Our target is a cupin domain-containing protein from a Betaproteobacteria bacterium, or possibly one domain of it. The site we are looking at spans strands and loops, with aromatic and aliphatic side chains lying among charges of both signs.

Here is the target: MEAVKDASHLYEVERRATHAERPGFRINEIQISSNQKVPWHYHNNVQDTFYVLRGTIRIFLRDPKEEVRLGPGETFSVRPKRSHLVVNGGDTSATFLVLQGIGEYDFVPLT

And here is the starting binder, an antibody Fv: VH: QITLKESGPTLVKPTQTLTLTCTFSGFSFTDVLEMISWIRQPPGKALEWLALIFSDDEKRNNPSLKSRLTVTKDTSKNQVVLTMTNMDPVDTATYYCARGGFFSGFAYWGQGTLVTVSS VL: DIQMTQSPSSLSTSVGDRVTITCRASQGISKDLAWYQQKPGKAPKLLIYEASKLQSGVASRFSGSGSGTDFTFTISSLQPEDVATYFCQQDRYLPFTFGQGTKLEIK

Here is the predicted structure of the unmutated complex.
Amino acid sequence: MEAVKDASHLYEVERRATHAERPGFRINEIQISSNQKVPWHYHNNVQDTFYVLRGTIRIFLRDPKEEVRLGPGETFSVRPKRSHLVVNGGDTSATFLVLQGIGEYDFVPLT
Amino acid sequence: QITLKESGPTLVKPTQTLTLTCTFSGFSFTDVLEMISWIRQPPGKALEWLALIFSDDEKRNNPSLKSRLTVTKDTSKNQVVLTMTNMDPVDTATYYCARGGFFSGFAYWGQGTLVTVSS
Amino acid sequence: DIQMTQSPSSLSTSVGDRVTITCRASQGISKDLAWYQQKPGKAPKLLIYEASKLQSGVASRFSGSGSGTDFTFTISSLQPEDVATYFCQQDRYLPFTFGQGTKLEIK
Repeated sequence: MEAVKDASHLYEVERRATHAERPGFRINEIQISSNQKVPWHYHNNVQDTFYVLRGTIRIFLRDPKEEVRLGPGETFSVRPKRSHLVVNGGDTSATFLVLQGIGEYDFVPLT
Repeated sequence: QITLKESGPTLVKPTQTLTLTCTFSGFSFTDVLEMISWIRQPPGKALEWLALIFSDDEKRNNPSLKSRLTVTKDTSKNQVVLTMTNMDPVDTATYYCARGGFFSGFAYWGQGTLVTVSS
Repeated sequence: DIQMTQSPSSLSTSVGDRVTITCRASQGISKDLAWYQQKPGKAPKLLIYEASKLQSGVASRFSGSGSGTDFTFTISSLQPEDVATYFCQQDRYLPFTFGQGTKLEIK
């Protein structure tokens, strides 16, 4: 799959907001319903750091396989080139930050 | 009821390309945590994992055989296909396809097909 | 590649006995280990996944334990139908790798 610079059209969320964006660095806020997900993808250059604000999320990763469950105030970082999937961990909306950097942002979808 | 079945040639000459098809039923291979693997077992020896494909079409090959293996899927036909080039007598084995989940092991296996590589 | 070393390579024991088979990974694999049973001419059958979780439809006399590098598979009371080869498999790191197997026989 080809990399894109803007993934906002590739999956649906309840709410998305950008808090900061500079060359090589970005802070996004994402809110997903219990049925929404960030599909399997990776980034070529940036690390993602997830920071949960409300609810819970589950992050599935490949190579090696891993599952991480995060609640409010908890964090987890995904290195460049590591495929990951983010789903809601409960039955209410989950809100989280994605801190992305340092490096040129892209989004390589796997579906 | 989930089933998988391997099909293809049972006798292959050295240097030829083997193509095996895994036909599955009882699931649509759309769960984002599912994978289908090819695994072989030489007579009297341990199982060797060859390759996998995820439902999102992402693929992994055993590095020891990397350039020889291609795995593809056609979900409209409920099939996963393994192609293995440059066959050699040491590749004689029973070839299985198996379905697993992200953390669930391989719970569903085909019956296997013995492929003999001989002149 | 992660090497999976099983012990013993074969075992002969009596119906009703407790059977223990061990599996050691050459590096840490957390709990990402499965145990399979294979009878001659048949595909492997999954018994245990994630080191200790019993697969649906598998008899409760089978169990597994361990994490990291050292894992144990147990049959609490051997039955005649348990004659088979048993092997472990790690599924944390690619390539997935299998133990060489333990052949279990009845005296």

Binder residues are marked HC for the heavy chain or LC for the light chain, unmarked residues belong to the target, and numbering is sequential along each chain. Every structure is predicted, and every binding outcome is computed from those modelled interfaces rather than measured. Each round compares a variant with the best design so far, the parent.

We begin in CDR-L1 with LC p.Asp32Glu. The starting design cannot be placed reliably on the target, so we have no contacts for the aspartate. Predicted binding is essentially unchanged, and the parent stays. The glutamate only grazes target Lys65, and a longer acid seems to offer little in this background.

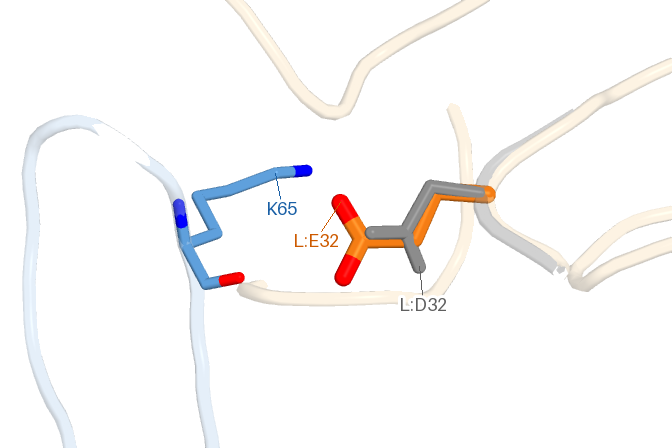
LC p.Asp32Glu is shown with target Lys65, with the old side chain in gray, the new one in orange and the target in blue. In every panel, a dashed line is a polar contact in that particular model; some don't hold up in repeat predictions, and the text doesn't count them.

Next comes LC p.Arg92Lys in CDR-L3, where the arginine's contacts are likewise unknown. This mutation is predicted to strengthen binding greatly, and the variant becomes the parent. The lysine's backbone forms a hydrogen bond with the backbone of target Lys65. Arginine has the same backbone and the same charge, so that contact alone does not explain the gain.

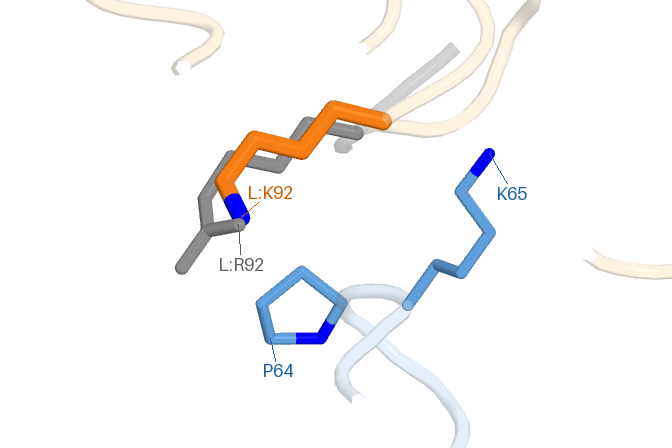
LC p.Arg92Lys is shown with target Pro64 and Lys65.

In CDR-H2, HC p.Phe54Trp enlarges a ring that rests against target Arg62. Predicted binding is about the same, so we keep phenylalanine. Tryptophan also lies against Arg62. Elsewhere, LC Asp91 gains contact with Lys65, while LC Asp32 loses its packing and salt bridge there. The bigger ring apparently brings no net advantage.

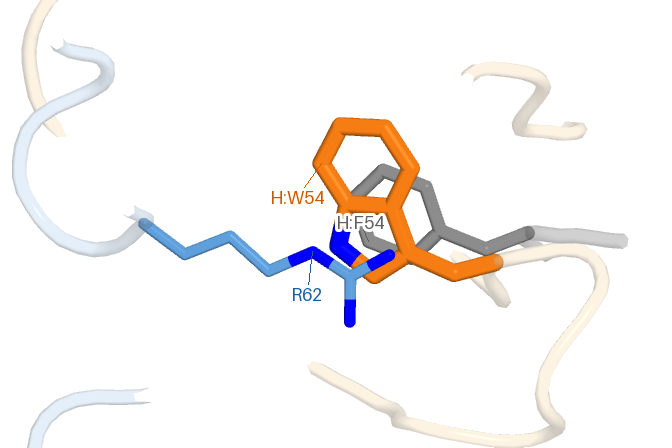
HC p.Phe54Trp is shown with target Arg62.

Now take HC p.Phe102Ile in CDR-H3. This phenylalanine nestles against target Trp40, Phe60 and Lys65, and makes a backbone hydrogen bond to Lys65. Predicted binding is reduced, and the parent stands. Isoleucine keeps both interactions with Lys65 but loses the two aromatic partners. HC Asp56 also comes away from Trp40, although HC Phe103 picks up Glu66. A shorter, branched side chain probably cannot cover the surface that the ring does.

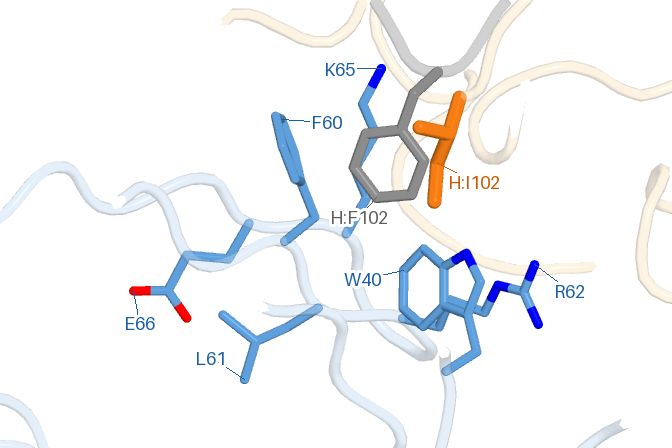
HC p.Phe102Ile is shown among target residues including Trp40, Phe60 and Lys65.

Back in CDR-H2, HC p.Asp56Met replaces an aspartate that touches target Trp40 and Leu110 and forms a salt bridge with Arg62. The mutation is predicted to weaken binding sharply and is set aside. The variant has no dependable placement on the target. A likely reason is that methionine has no charge to pair with the arginine.

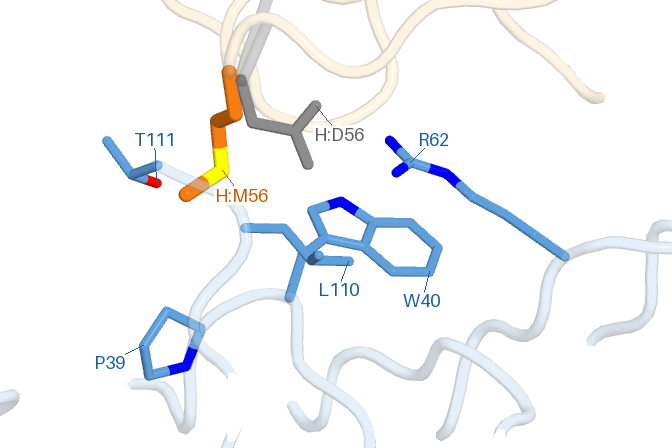
HC p.Asp56Met is laid onto the parent's pose, near target Trp40, Arg62 and Leu110.

The next round tries HC p.Phe102Val, again replacing the ring that meets target Trp40, Phe60 and Lys65. Predicted binding is greatly reduced, so phenylalanine remains. This complex is too uncertain for us to read its contacts. Valine is smaller than isoleucine and fares worse, which suggests that the position needs bulk as well as hydrophobicity.

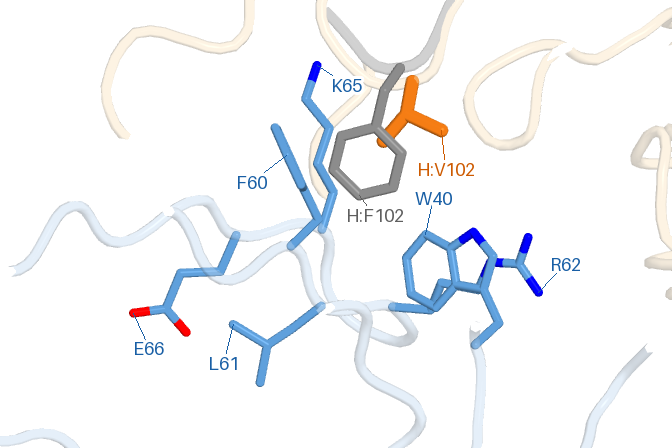
HC p.Phe102Val is shown among target residues including Trp40, Phe60 and Lys65.

With LC p.Lys92Asp, we reverse the charge of the CDR-L3 residue whose backbone bonds to target Lys65. This is predicted to weaken binding greatly, and we keep lysine. No reliable pose emerges. Another acid beside LC Asp91 may be unfavorable, but positively charged arginine also does poorly here, so charge cannot be the whole explanation.

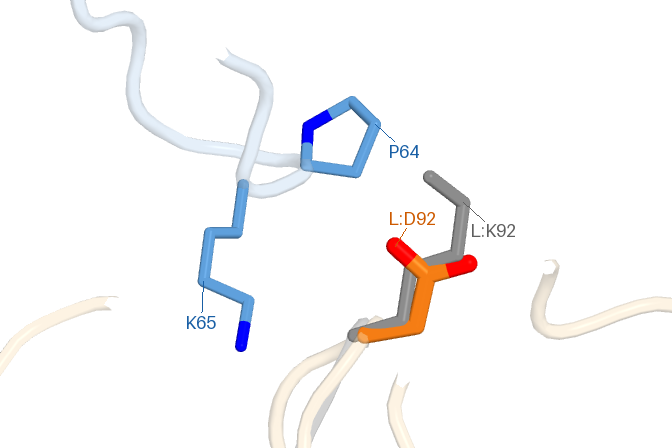
LC p.Lys92Asp is laid onto the parent's pose, near target Pro64 and Lys65.

In CDR-H2, HC p.Arg60Tyr changes an arginine that forms a salt bridge with target Asp63. Predicted binding is reduced, and the parent holds. Tyrosine leans against Arg62 instead, and LC Leu94 gains a backbone hydrogen bond to Asp63. These new contacts seem not to make up for the missing charge pair.

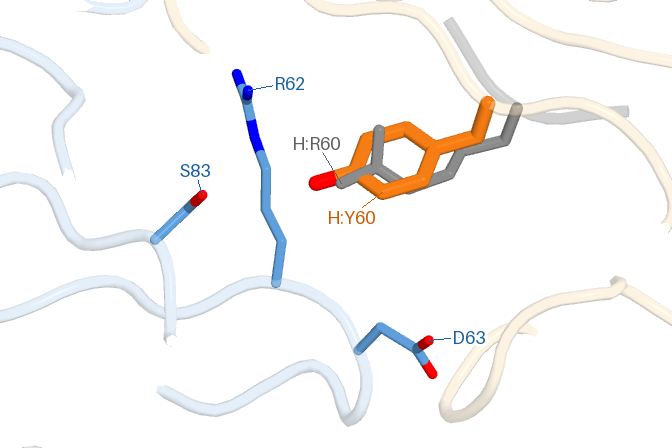
HC p.Arg60Tyr is shown with target Arg62, Asp63 and Ser83.

HC p.Asp56Tyr puts a ring in place of the acid that pairs with target Arg62 and touches Trp40 and Leu110. Predicted binding falls steeply, so aspartate stays. As with methionine, the antibody cannot be positioned with any certainty. Both replacements are neutral and larger, so lost charge, crowding or both could be responsible.

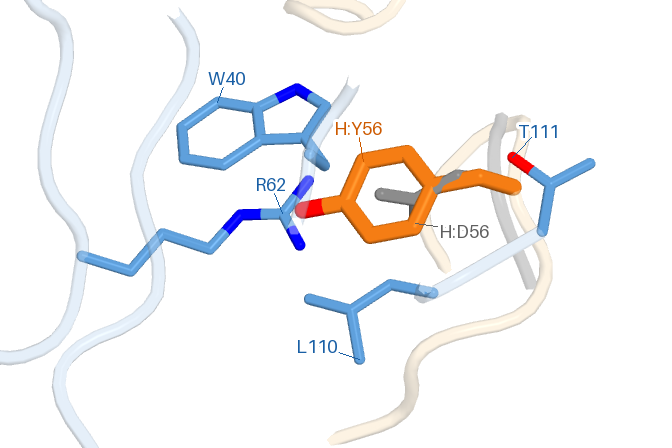
HC p.Asp56Tyr is laid onto the parent's pose, near target Trp40, Arg62, Leu110 and Thr111.

Now consider HC p.Phe54Tyr, which adds a hydroxyl to the ring lying against target Arg62. Predicted binding is improved, and we carry the mutation forward. Tyrosine has the same partner, so the contacts do not reveal why. Perhaps a polar edge suits these charged surroundings without adding the bulk of tryptophan.

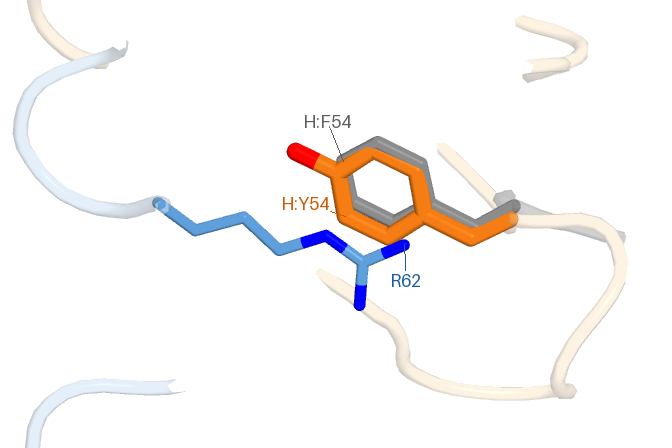
HC p.Phe54Tyr is shown with target Arg62.

In the same loop, HC p.Glu58Asp shortens an acid that forms a salt bridge with target Arg62, hydrogen-bonds to Ser83 and touches Leu110. The mutation is predicted to strengthen binding, giving us a new parent. Aspartate keeps the salt bridge and the Leu110 contact but gives up Ser83. That hydrogen bond appears dispensable, and the shorter side chain may hold its charge in place at a smaller cost in flexibility.

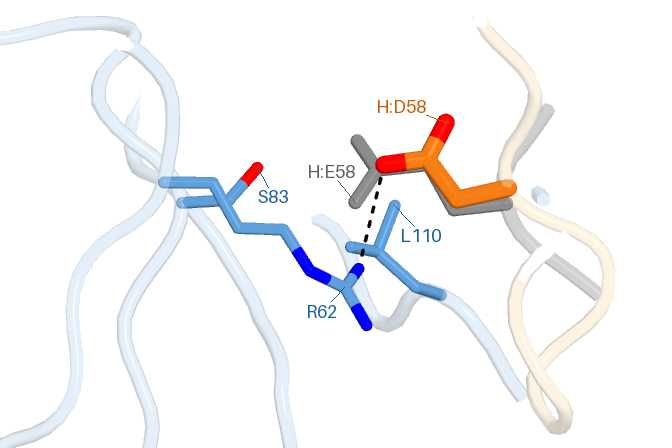
HC p.Glu58Asp is shown with target Arg62, Ser83 and Leu110.

From that parent, HC p.Asp58Asn substitutes an amide for the acid engaging target Arg62 and Leu110. Predicted binding is greatly reduced, and we retain aspartate. Asparagine hardly reaches either partner. Packing is also lost between HC Val32 and Leu85, HC Asp56 and Trp40, and HC Phe102 and Glu66. Because the two side chains are so close in size, the negative charge is probably what matters.

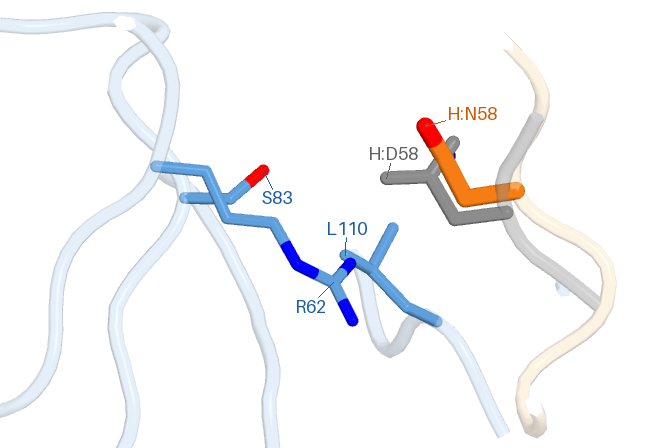
HC p.Asp58Asn is shown with target Arg62, Ser83 and Leu110.

HC p.Asp58Ser exchanges that same partner of Arg62 and Leu110 for a small hydroxyl side chain. It is predicted to weaken binding, though less than asparagine, and the parent stays. Serine only brushes the two target residues, and HC Arg60 now sits close to the like-charged Arg62. HC Asp56 again loses Trp40, and HC Phe102 loses Glu66. The acid may therefore both hold the target's arginine and offset the binder's own. The contacts do not settle why serine is better tolerated than asparagine.

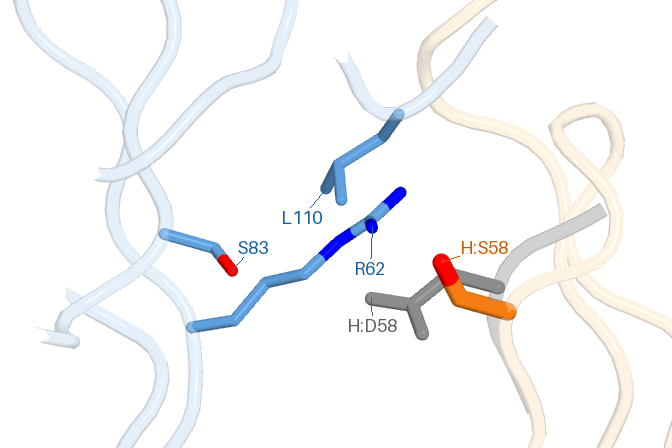
HC p.Asp58Ser is shown with target Arg62, Ser83 and Leu110.

Over in CDR-H3, HC p.Phe103Leu replaces a ring that touches target Phe60, Lys65 and Glu67. Predicted binding is improved, and this variant becomes the parent. Leucine keeps only the contact with Phe60. It may fit that hydrophobic partner well while sparing the two charged residues a bulky nonpolar neighbor.

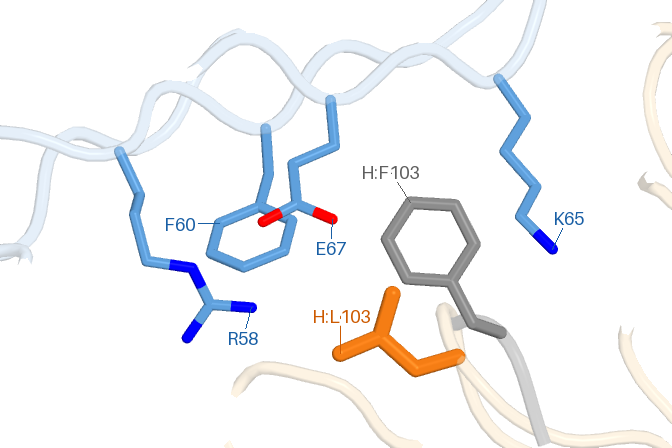
HC p.Phe103Leu is shown with target Arg58, Phe60, Lys65 and Glu67.

We return to CDR-H2 with HC p.Asp56Leu. In this parent, the aspartate pairs with target Arg62 and lies against Trp40, Leu110 and Thr111. The mutation is predicted to weaken binding severely and is not kept. Leucine retains only Thr111. HC Arg60 ends up near Arg62, where the two may repel, and HC Leu103 gains contact with Glu67. Leucine branches much as aspartate does, so together with methionine and tyrosine it points to lost charge as the likely shared problem.

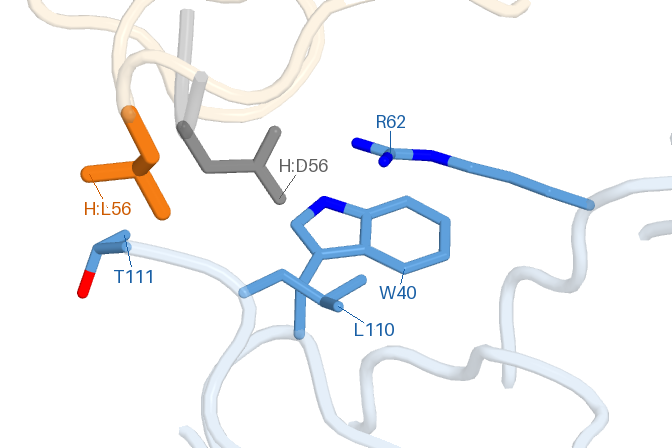
HC p.Asp56Leu is shown with target Trp40, Arg62, Leu110 and Thr111.

The best design of the series combines LC p.Arg92Lys with HC p.Phe54Tyr, HC p.Glu58Asp and HC p.Phe103Leu. Its predicted binding is greatly improved over the start, and its interface is modelled with confidence.

Here is its sequence: VH: QITLKESGPTLVKPTQTLTLTCTFSGFSFTDVLEMISWIRQPPGKALEWLALIYSDDDKRNNPSLKSRLTVTKDTSKNQVVLTMTNMDPVDTATYYCARGGFLSGFAYWGQGTLVTVSS VL: DIQMTQSPSSLSTSVGDRVTITCRASQGISKDLAWYQQKPGKAPKLLIYEASKLQSGVASRFSGSGSGTDFTFTISSLQPEDVATYFCQQDKYLPFTFGQGTKLEIK

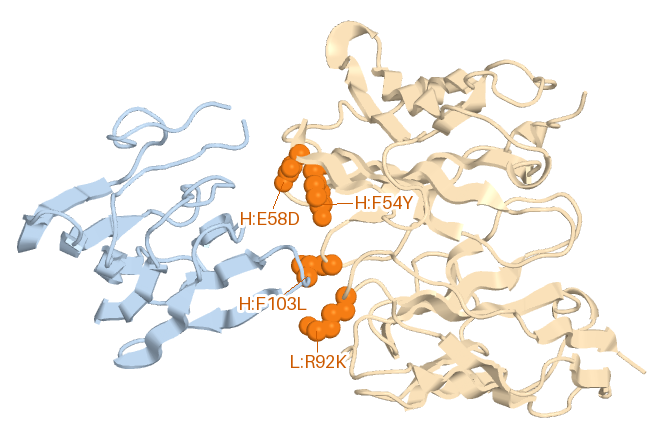
The whole final complex is shown with the target in pale blue, the binder in pale orange and the side chains that differ from the start as orange spheres.

So what does this target want from a binder? Around target Arg62, the predictions favor short acids, HC Asp56 and HC Asp58, with the ring of HC Tyr54 alongside and HC Arg60 pairing with the neighboring Asp63. Over Trp40 and Phe60, they favor the aromatic bulk of HC Phe102, supported by the smaller HC Leu103. Target Lys65 is held by salt bridges from LC Asp32 and LC Asp91 and by hydrogen bonds from HC Phe102 and LC Lys92.

The predictions argue against neutral replacements for either CDR-H2 acid, against small branched side chains at HC 102, against trading the HC Arg60 salt bridge for a ring, and against arginine or aspartate at LC 92. Overall, they favor keeping the charge pairs and the central aromatic packing intact, and refining the fit with conservative mutations.